# A nanobody against a bacterial winged helix-turn-helix regulator

The target was a bacterial winged helix-turn-helix transcriptional regulator, or possibly one domain of it: MDINTKNKWGDKWGDKILSKSQIKVLAEIRNNPNITISQLAVVCNLGRTTIDRSISKLKEMGYIKRVGANKNGYWEIIK

The starting binder was a nanobody (VHH) of 118 residues: EVQLVESGGGLVQAGGSLRLSCAASGSLANSYSNRWYRQAPGKQRELVASITRNGKPGYVDSVKGRFTISRDNAENTLYLQMNSLKPEDTAVYYCWDERSYYGTEAYWGQGTQVTVSS

Residues are numbered sequentially along each chain, not by an antibody scheme. All structures and binding effects described here were inferred by computation, not observed in experiments.

The site was mostly helical. One stretch of the target presented Lys20, Ile23, Lys24 and Glu28, and another presented Val42 and Val43, followed by Asn45 in a loop. The binder's Arg35, in the first complementarity-determining region (CDR1), spanned the two, forming a salt bridge with Glu28 and resting against Val43, although it lay near the like charge of Lys24. Framework Leu47 covered both valines, Thr52 and Lys56 of CDR2 met Asn45, and Glu98, Tyr101 and Tyr102 of CDR3 faced the first stretch.

Each variant was built on the best design so far, called the incumbent, and compared with it.

## CDR3 and the helix around target Ile23

Carrying Tyr101 to Phe and Tyr102 to Leu, the nanobody was predicted to bind more strongly than the starting design. Tyr101 had hydrogen-bonded to the backbone of target Lys20 and leaned on Lys24. Phe101 gave up that bond but lay against Lys20, Ile23 and Lys24, keeping the hydrogen bond from its own backbone to Lys24. Leu102 retained the tyrosine's contact with target Ile23 and also reached Ala27.

Lysine has a long hydrocarbon stem, so this surface may suit nonpolar partners better than its charges suggest. Neither replacement could be credited separately, and both were carried forward.

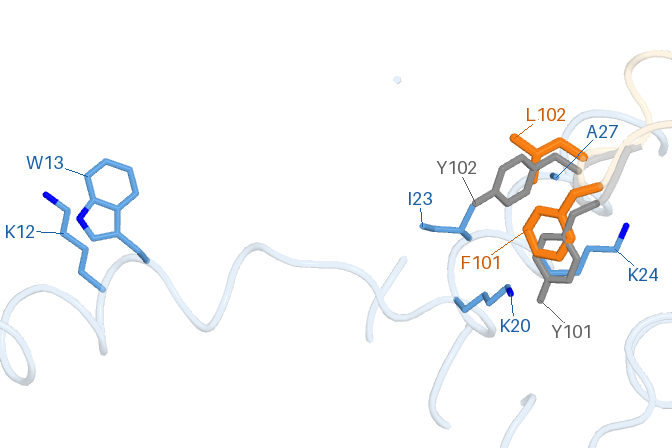
Tyr101 to Phe and Tyr102 to Leu, with old side chains in gray, new ones in orange and target residues, including Lys20, Ile23, Lys24 and Ala27, in blue. The close-ups each come from a single predicted structure, whose polar contacts are dashed; the text follows the consensus of the predictions, so the two can differ.

## CDR2 beside target Val42 and Asn45

With Thr52 to Asn, the modelled complex stayed about as stable as before. Asparagine, another small polar residue, rested against target Asn45 as threonine had. Hydrogen bonds appeared between binder Ser50 and the backbone of target Val42, and between the backbone of binder Lys56 and Asn45. Such bonds may only repay the cost of displacing water. The incumbent kept Thr52.

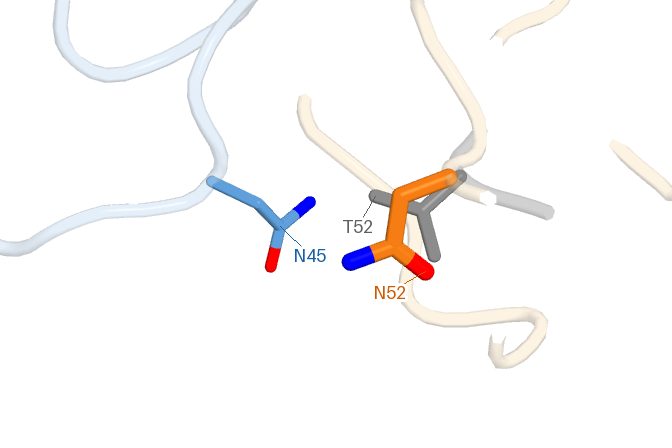
Thr52 to Asn beside target Asn45.

For Tyr59 to His, the model indicated improved binding to the target. Both the old ring and the smaller new one only grazed target Val42, so their direct contacts did not explain the gain. Binder Ser50 now settled against target Val43, which might reflect a closer fit of CDR2. His59 joined the incumbent.

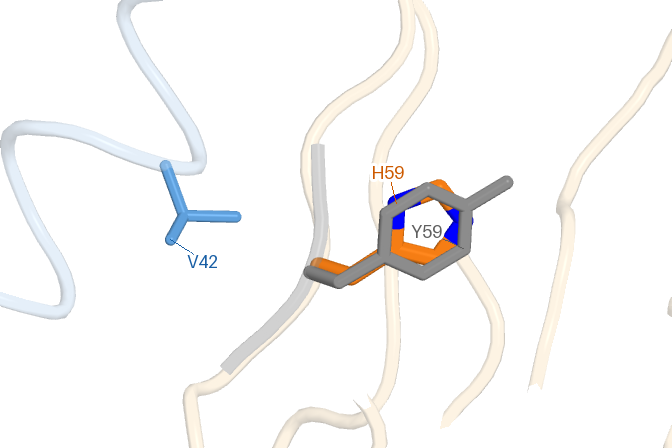
Tyr59 to His beside target Val42.

## CDR1 and CDR3 around target Glu28

Binding was evaluated for Arg35 to Asn together with Leu102 to Phe, a pair that hurt predicted binding severely. In the incumbent, Arg35 still linked target Glu28 and Val43, while Leu102 now touched Ala27 and hydrogen-bonded through its backbone to target Asn31. The variant could not be placed reliably on the target, so its contacts were unknown. A short, neutral asparagine cannot form the salt bridge, but the bulkier phenylalanine could also have contributed. Neither was kept.

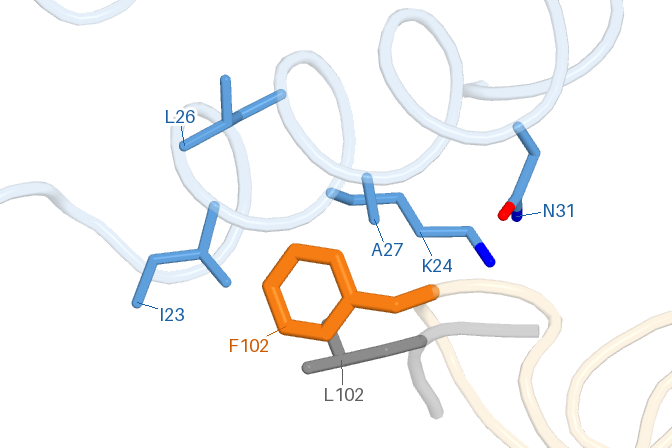
Leu102 to Phe, with the variant laid onto the earlier design's pose, near target Ile23, Ala27 and Asn31.

The Glu98 to Gln variant, set against the incumbent, was a stronger binder in the model. Glu98 had formed a salt bridge with target Lys24 but also sat near the negative Glu28. Gln98 merely brushed Glu28, and the backbone of binder Phe101 lost its hydrogen bond to Lys24. Glutamine keeps nearly the shape of glutamate without the charge, so relief of repulsion plausibly outweighed both lost interactions. Gln98 was carried forward.

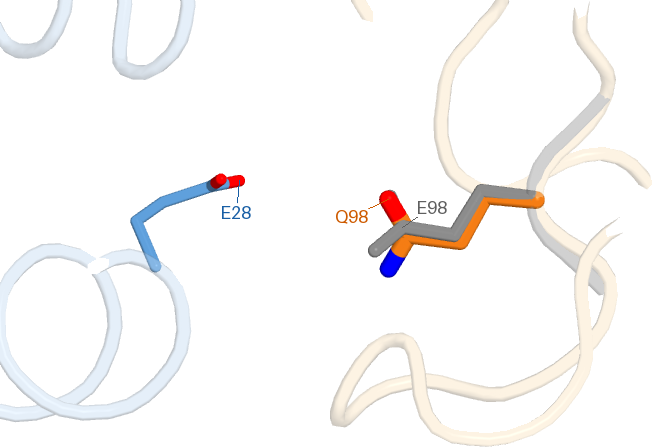
Glu98 to Gln beside target Glu28, with the old binder laid onto the new pose.

## The edges of the interface in CDR2 and CDR3

Carrying Thr52 to Asn and Thr104 to Leu, the nanobody was expected to bind far more weakly than the incumbent. Asn52 only skimmed target Asn45, where threonine had sat closely, and neither residue at CDR3 position 104 held a lasting target contact. The backbone bond from binder Leu102 to target Asn31 disappeared. Asn52 had been neutral earlier, which cast suspicion on Leu104, although the incumbent had since changed. Both were dropped.

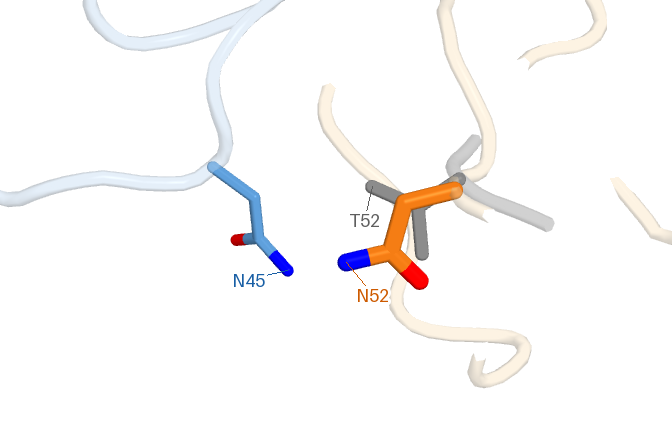
Thr52 to Asn in this double variant, beside target Asn45.

Owing to Thr104 to Leu alone, the computed complex weakened sharply. Again neither side chain engaged the target steadily, so the contacts offered no explanation. Threonine is polar and branches next to the backbone, and exchanging it for a larger, nonpolar leucine may have altered the shape CDR3 preferred in this sequence. The incumbent stood.

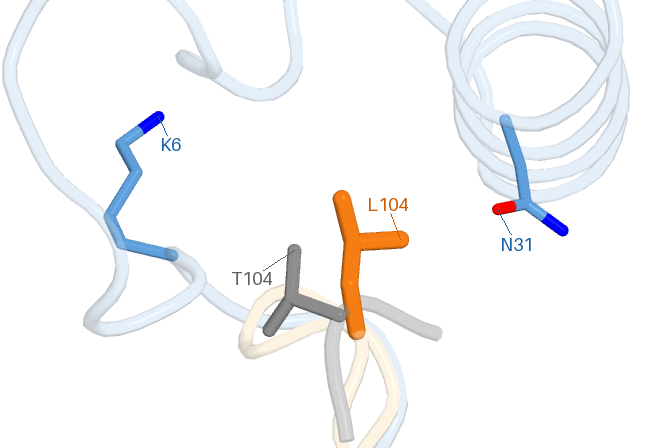
Thr104 to Leu, with target Lys6 and Asn31.

For Asn54 to Asp combined with Thr104 to Leu, the model reported greatly impaired binding. Neither binder position had a persistent target contact before or after. Leu104 alone had produced a large loss, so little could be learned about the negative charge added to CDR2. The pair was set aside.

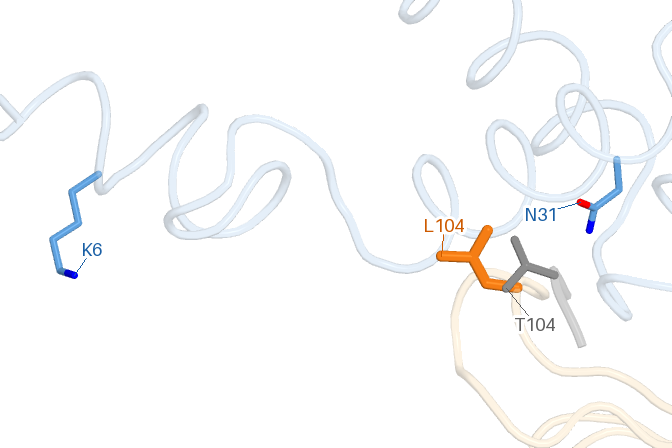
Thr104 to Leu in the variant also carrying Asp54, with target Lys6 and Asn31.

Binding was next computed for Thr52 to Asn with Asn54 to Asp, which together hurt it. Position 52 traded its contact with target Asn45 for a hydrogen bond to the backbone of Val43, while Asp54, like Asn54, found no steady partner. Across the interface, binder Leu102 lost its backbone bond to target Asn31. The nanobody may have shifted, gaining one bond at the expense of other contacts, but neither replacement could be singled out and neither was kept.

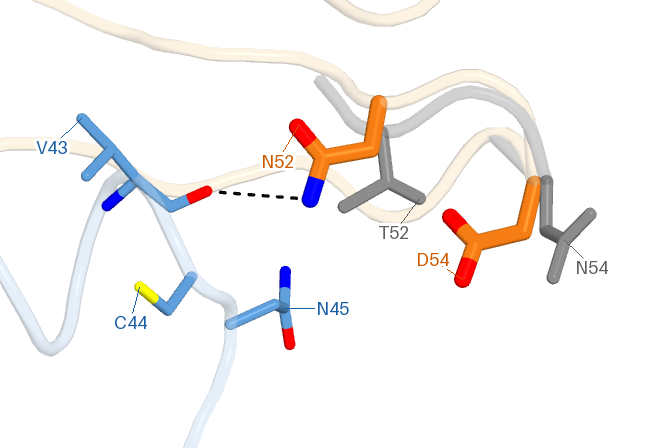
Thr52 to Asn and Asn54 to Asp, with target Val43, Cys44 and Asn45.

## Side chains facing target Ala27 and Glu28

The Leu102 to Tyr variant, set against the incumbent, was predicted to be a much weaker binder. Restoring the original tyrosine removed the contact with target Ala27 and the backbone bond to Asn31, leaving a glancing touch on Ile23. Binder Phe101 now reached Ala27, but Thr52 came away from target Asn45. The large, polar-tipped ring apparently fitted this arrangement less well than leucine, which stayed.

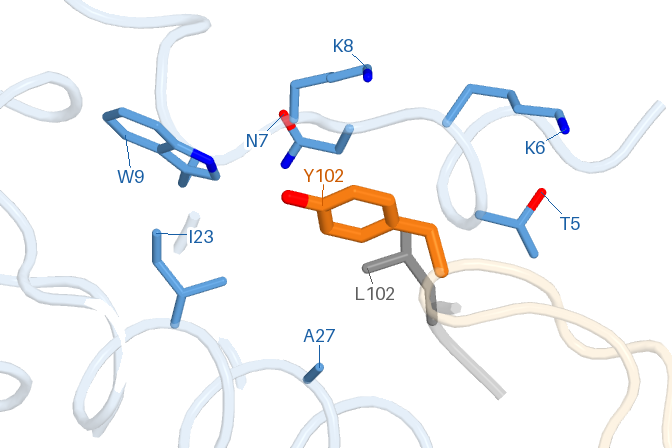
Leu102 to Tyr, with target residues including Lys6, Trp9, Ile23 and Ala27.

Carrying Arg35 to Tyr, the nanobody was modelled as a far weaker binder than the incumbent. No dependable bound arrangement emerged. Tyrosine offers bulk that might cover target Val43, but it has no positive charge for Glu28, which suggested that size alone was insufficient. Arg35 was retained.

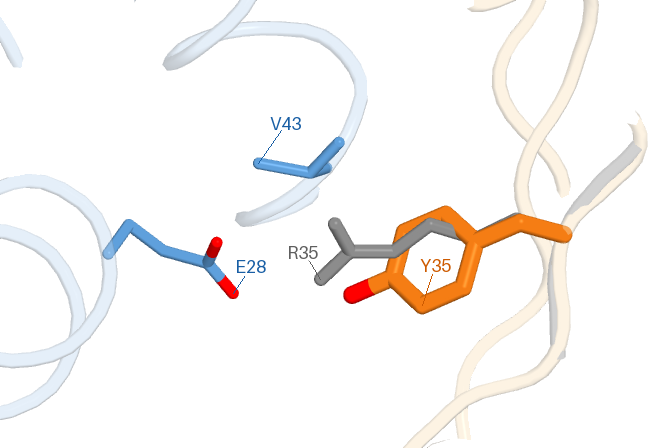
Arg35 to Tyr, with the variant laid onto the earlier design's pose, near target Glu28 and Val43.

Owing to Arg35 to Ser and Thr104 to Leu, the predicted complex weakened greatly, and its geometry was too uncertain to read. Serine has neither the charge that paired with target Glu28 nor the long stem that could lie along Val43. Leu104 had already been harmful alone in this incumbent, however, so serine's share was unknown. Neither replacement was adopted.

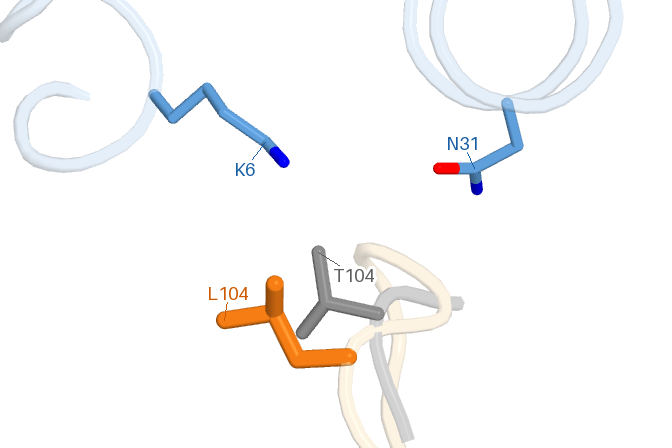
Thr104 to Leu, with the variant laid onto the earlier design's pose, near target Lys6 and Asn31.

Model output for Arg35 to Glu showed severely impaired binding, again without a trustworthy placement. In the incumbent's geometry, the reversed charge would have faced target Glu28 and turned attraction into repulsion. Every replacement tried at position 35 had removed the positive charge and left the complex ill-defined, consistent with arginine acting as an anchor. The incumbent was unchanged.

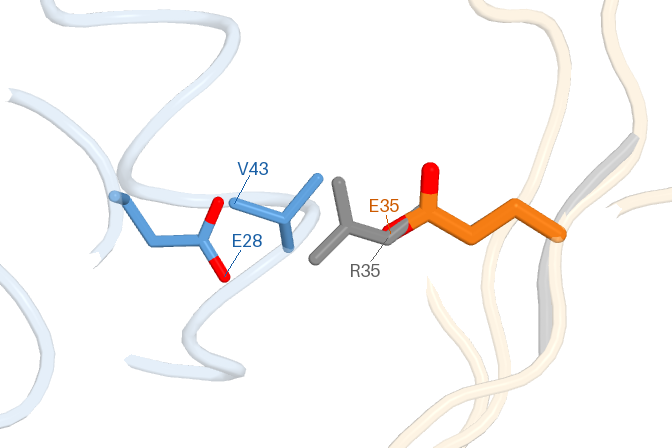
Arg35 to Glu, with the variant laid onto the earlier design's pose, near target Glu28 and Val43.

## CDR3 and the region around target Asn31

Binding was evaluated for Ala106 to Gly, which lowered predicted affinity. Neither residue made steady contact with the target, yet the backbone bond between binder Leu102 and target Asn31 was lost. Glycine allows a wider range of backbone angles, so it may have acted indirectly by loosening CDR3. The variant was not adopted.

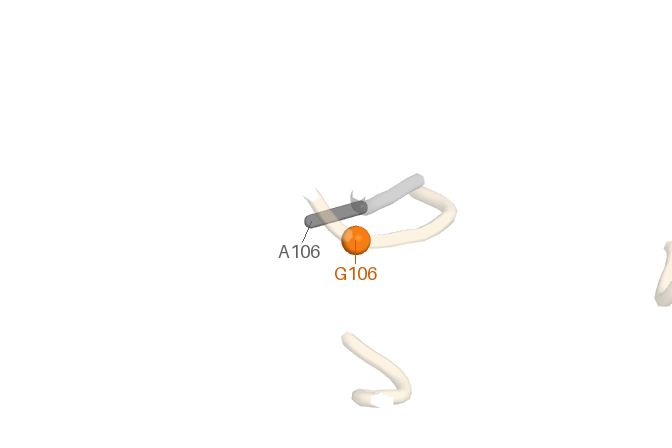
Ala106 to Gly, with no target residue close enough to be drawn.

The Leu102 to Val variant, compared with the incumbent, was a weaker binder by computation. Valine kept neither the contact with target Ala27 nor the backbone bond to Asn31, and binder Thr52 again parted from target Asn45. Valine is nonpolar too, but it is shorter and branches closer to the backbone. Taken with the tyrosine result, this suggested that reach and shape mattered here. Leu102 remained.

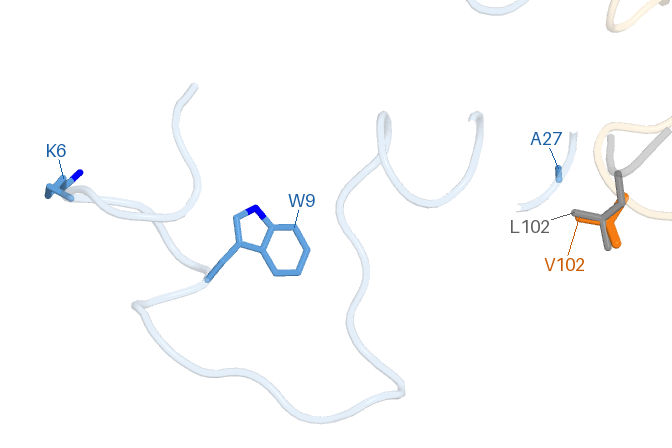
Leu102 to Val, with target Lys6, Trp9 and Ala27.

Carrying both Thr104 to Leu and Ala106 to Gly, the nanobody was predicted to bind more strongly than the incumbent. Whereas Thr104 had lacked a steady partner, Leu104 lay against target Ala27, Glu28 and Asn31. Gly106 still held no lasting contact, and the backbone bond from binder Leu102 to Asn31 was lost.

Each replacement had been unfavorable alone in the same incumbent, so the gain belonged to the combination. Glycine may have let the loop bend so that leucine could reach the helix, with the newly buried surface repaying the added flexibility and the lost bond. Both were kept.

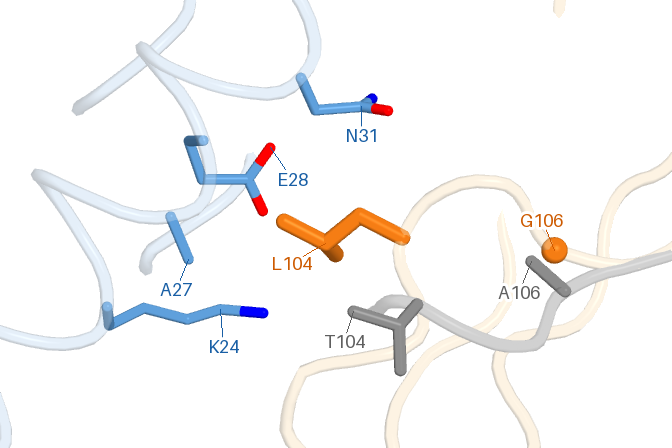
Thr104 to Leu and Ala106 to Gly, with the old binder laid onto the new pose, near target Lys24, Ala27, Glu28 and Asn31.

## The whole interface

The best design overall was this last variant: EVQLVESGGGLVQAGGSLRLSCAASGSLANSYSNRWYRQAPGKQRELVASITRNGKPGHVDSVKGRFTISRDNAENTLYLQMNSLKPEDTAVYYCWDQRSFLGLEGYWGQGTQVTVSS

It differed from the start by His59, Gln98, Phe101, Leu102, Leu104 and Gly106. Its predicted binding was far better than that of the starting design, although confidence in the modelled interface was only moderate.

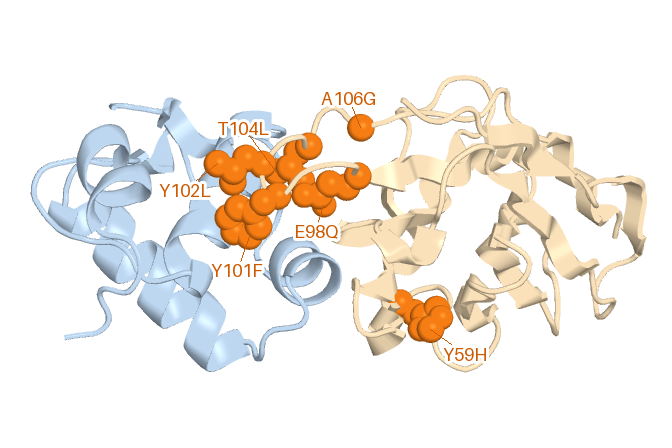
The whole final complex, with the target in pale blue, the binder in pale orange and the side chains that differ from the start as orange spheres.

The predictions favored a long, positive side chain at binder position 35, where arginine joined target Glu28 to Val43, flanked by nonpolar contacts. On one side, Phe101 met target Trp9, Lys20 and Ile23, and Leu104 covered Ala27, Glu28 and Asn31. On the other, Leu47 lay against target Gln39, Val42 and Val43, supported by Ser50 at Val43 and by Thr52 and Lys56 at Asn45. Binder positions 47, 50 and 56 were never varied, so their preferences remained untested.

The predictions also favored neutral glutamine over glutamate at 98 and histidine over tyrosine at 59. Leucine did better than tyrosine or valine at 102, although it was not among the main contacts of the final complex. The changes to avoid were replacing Arg35, pairing Asn52 with Asp54, and introducing either Leu104 or Gly106 without the other.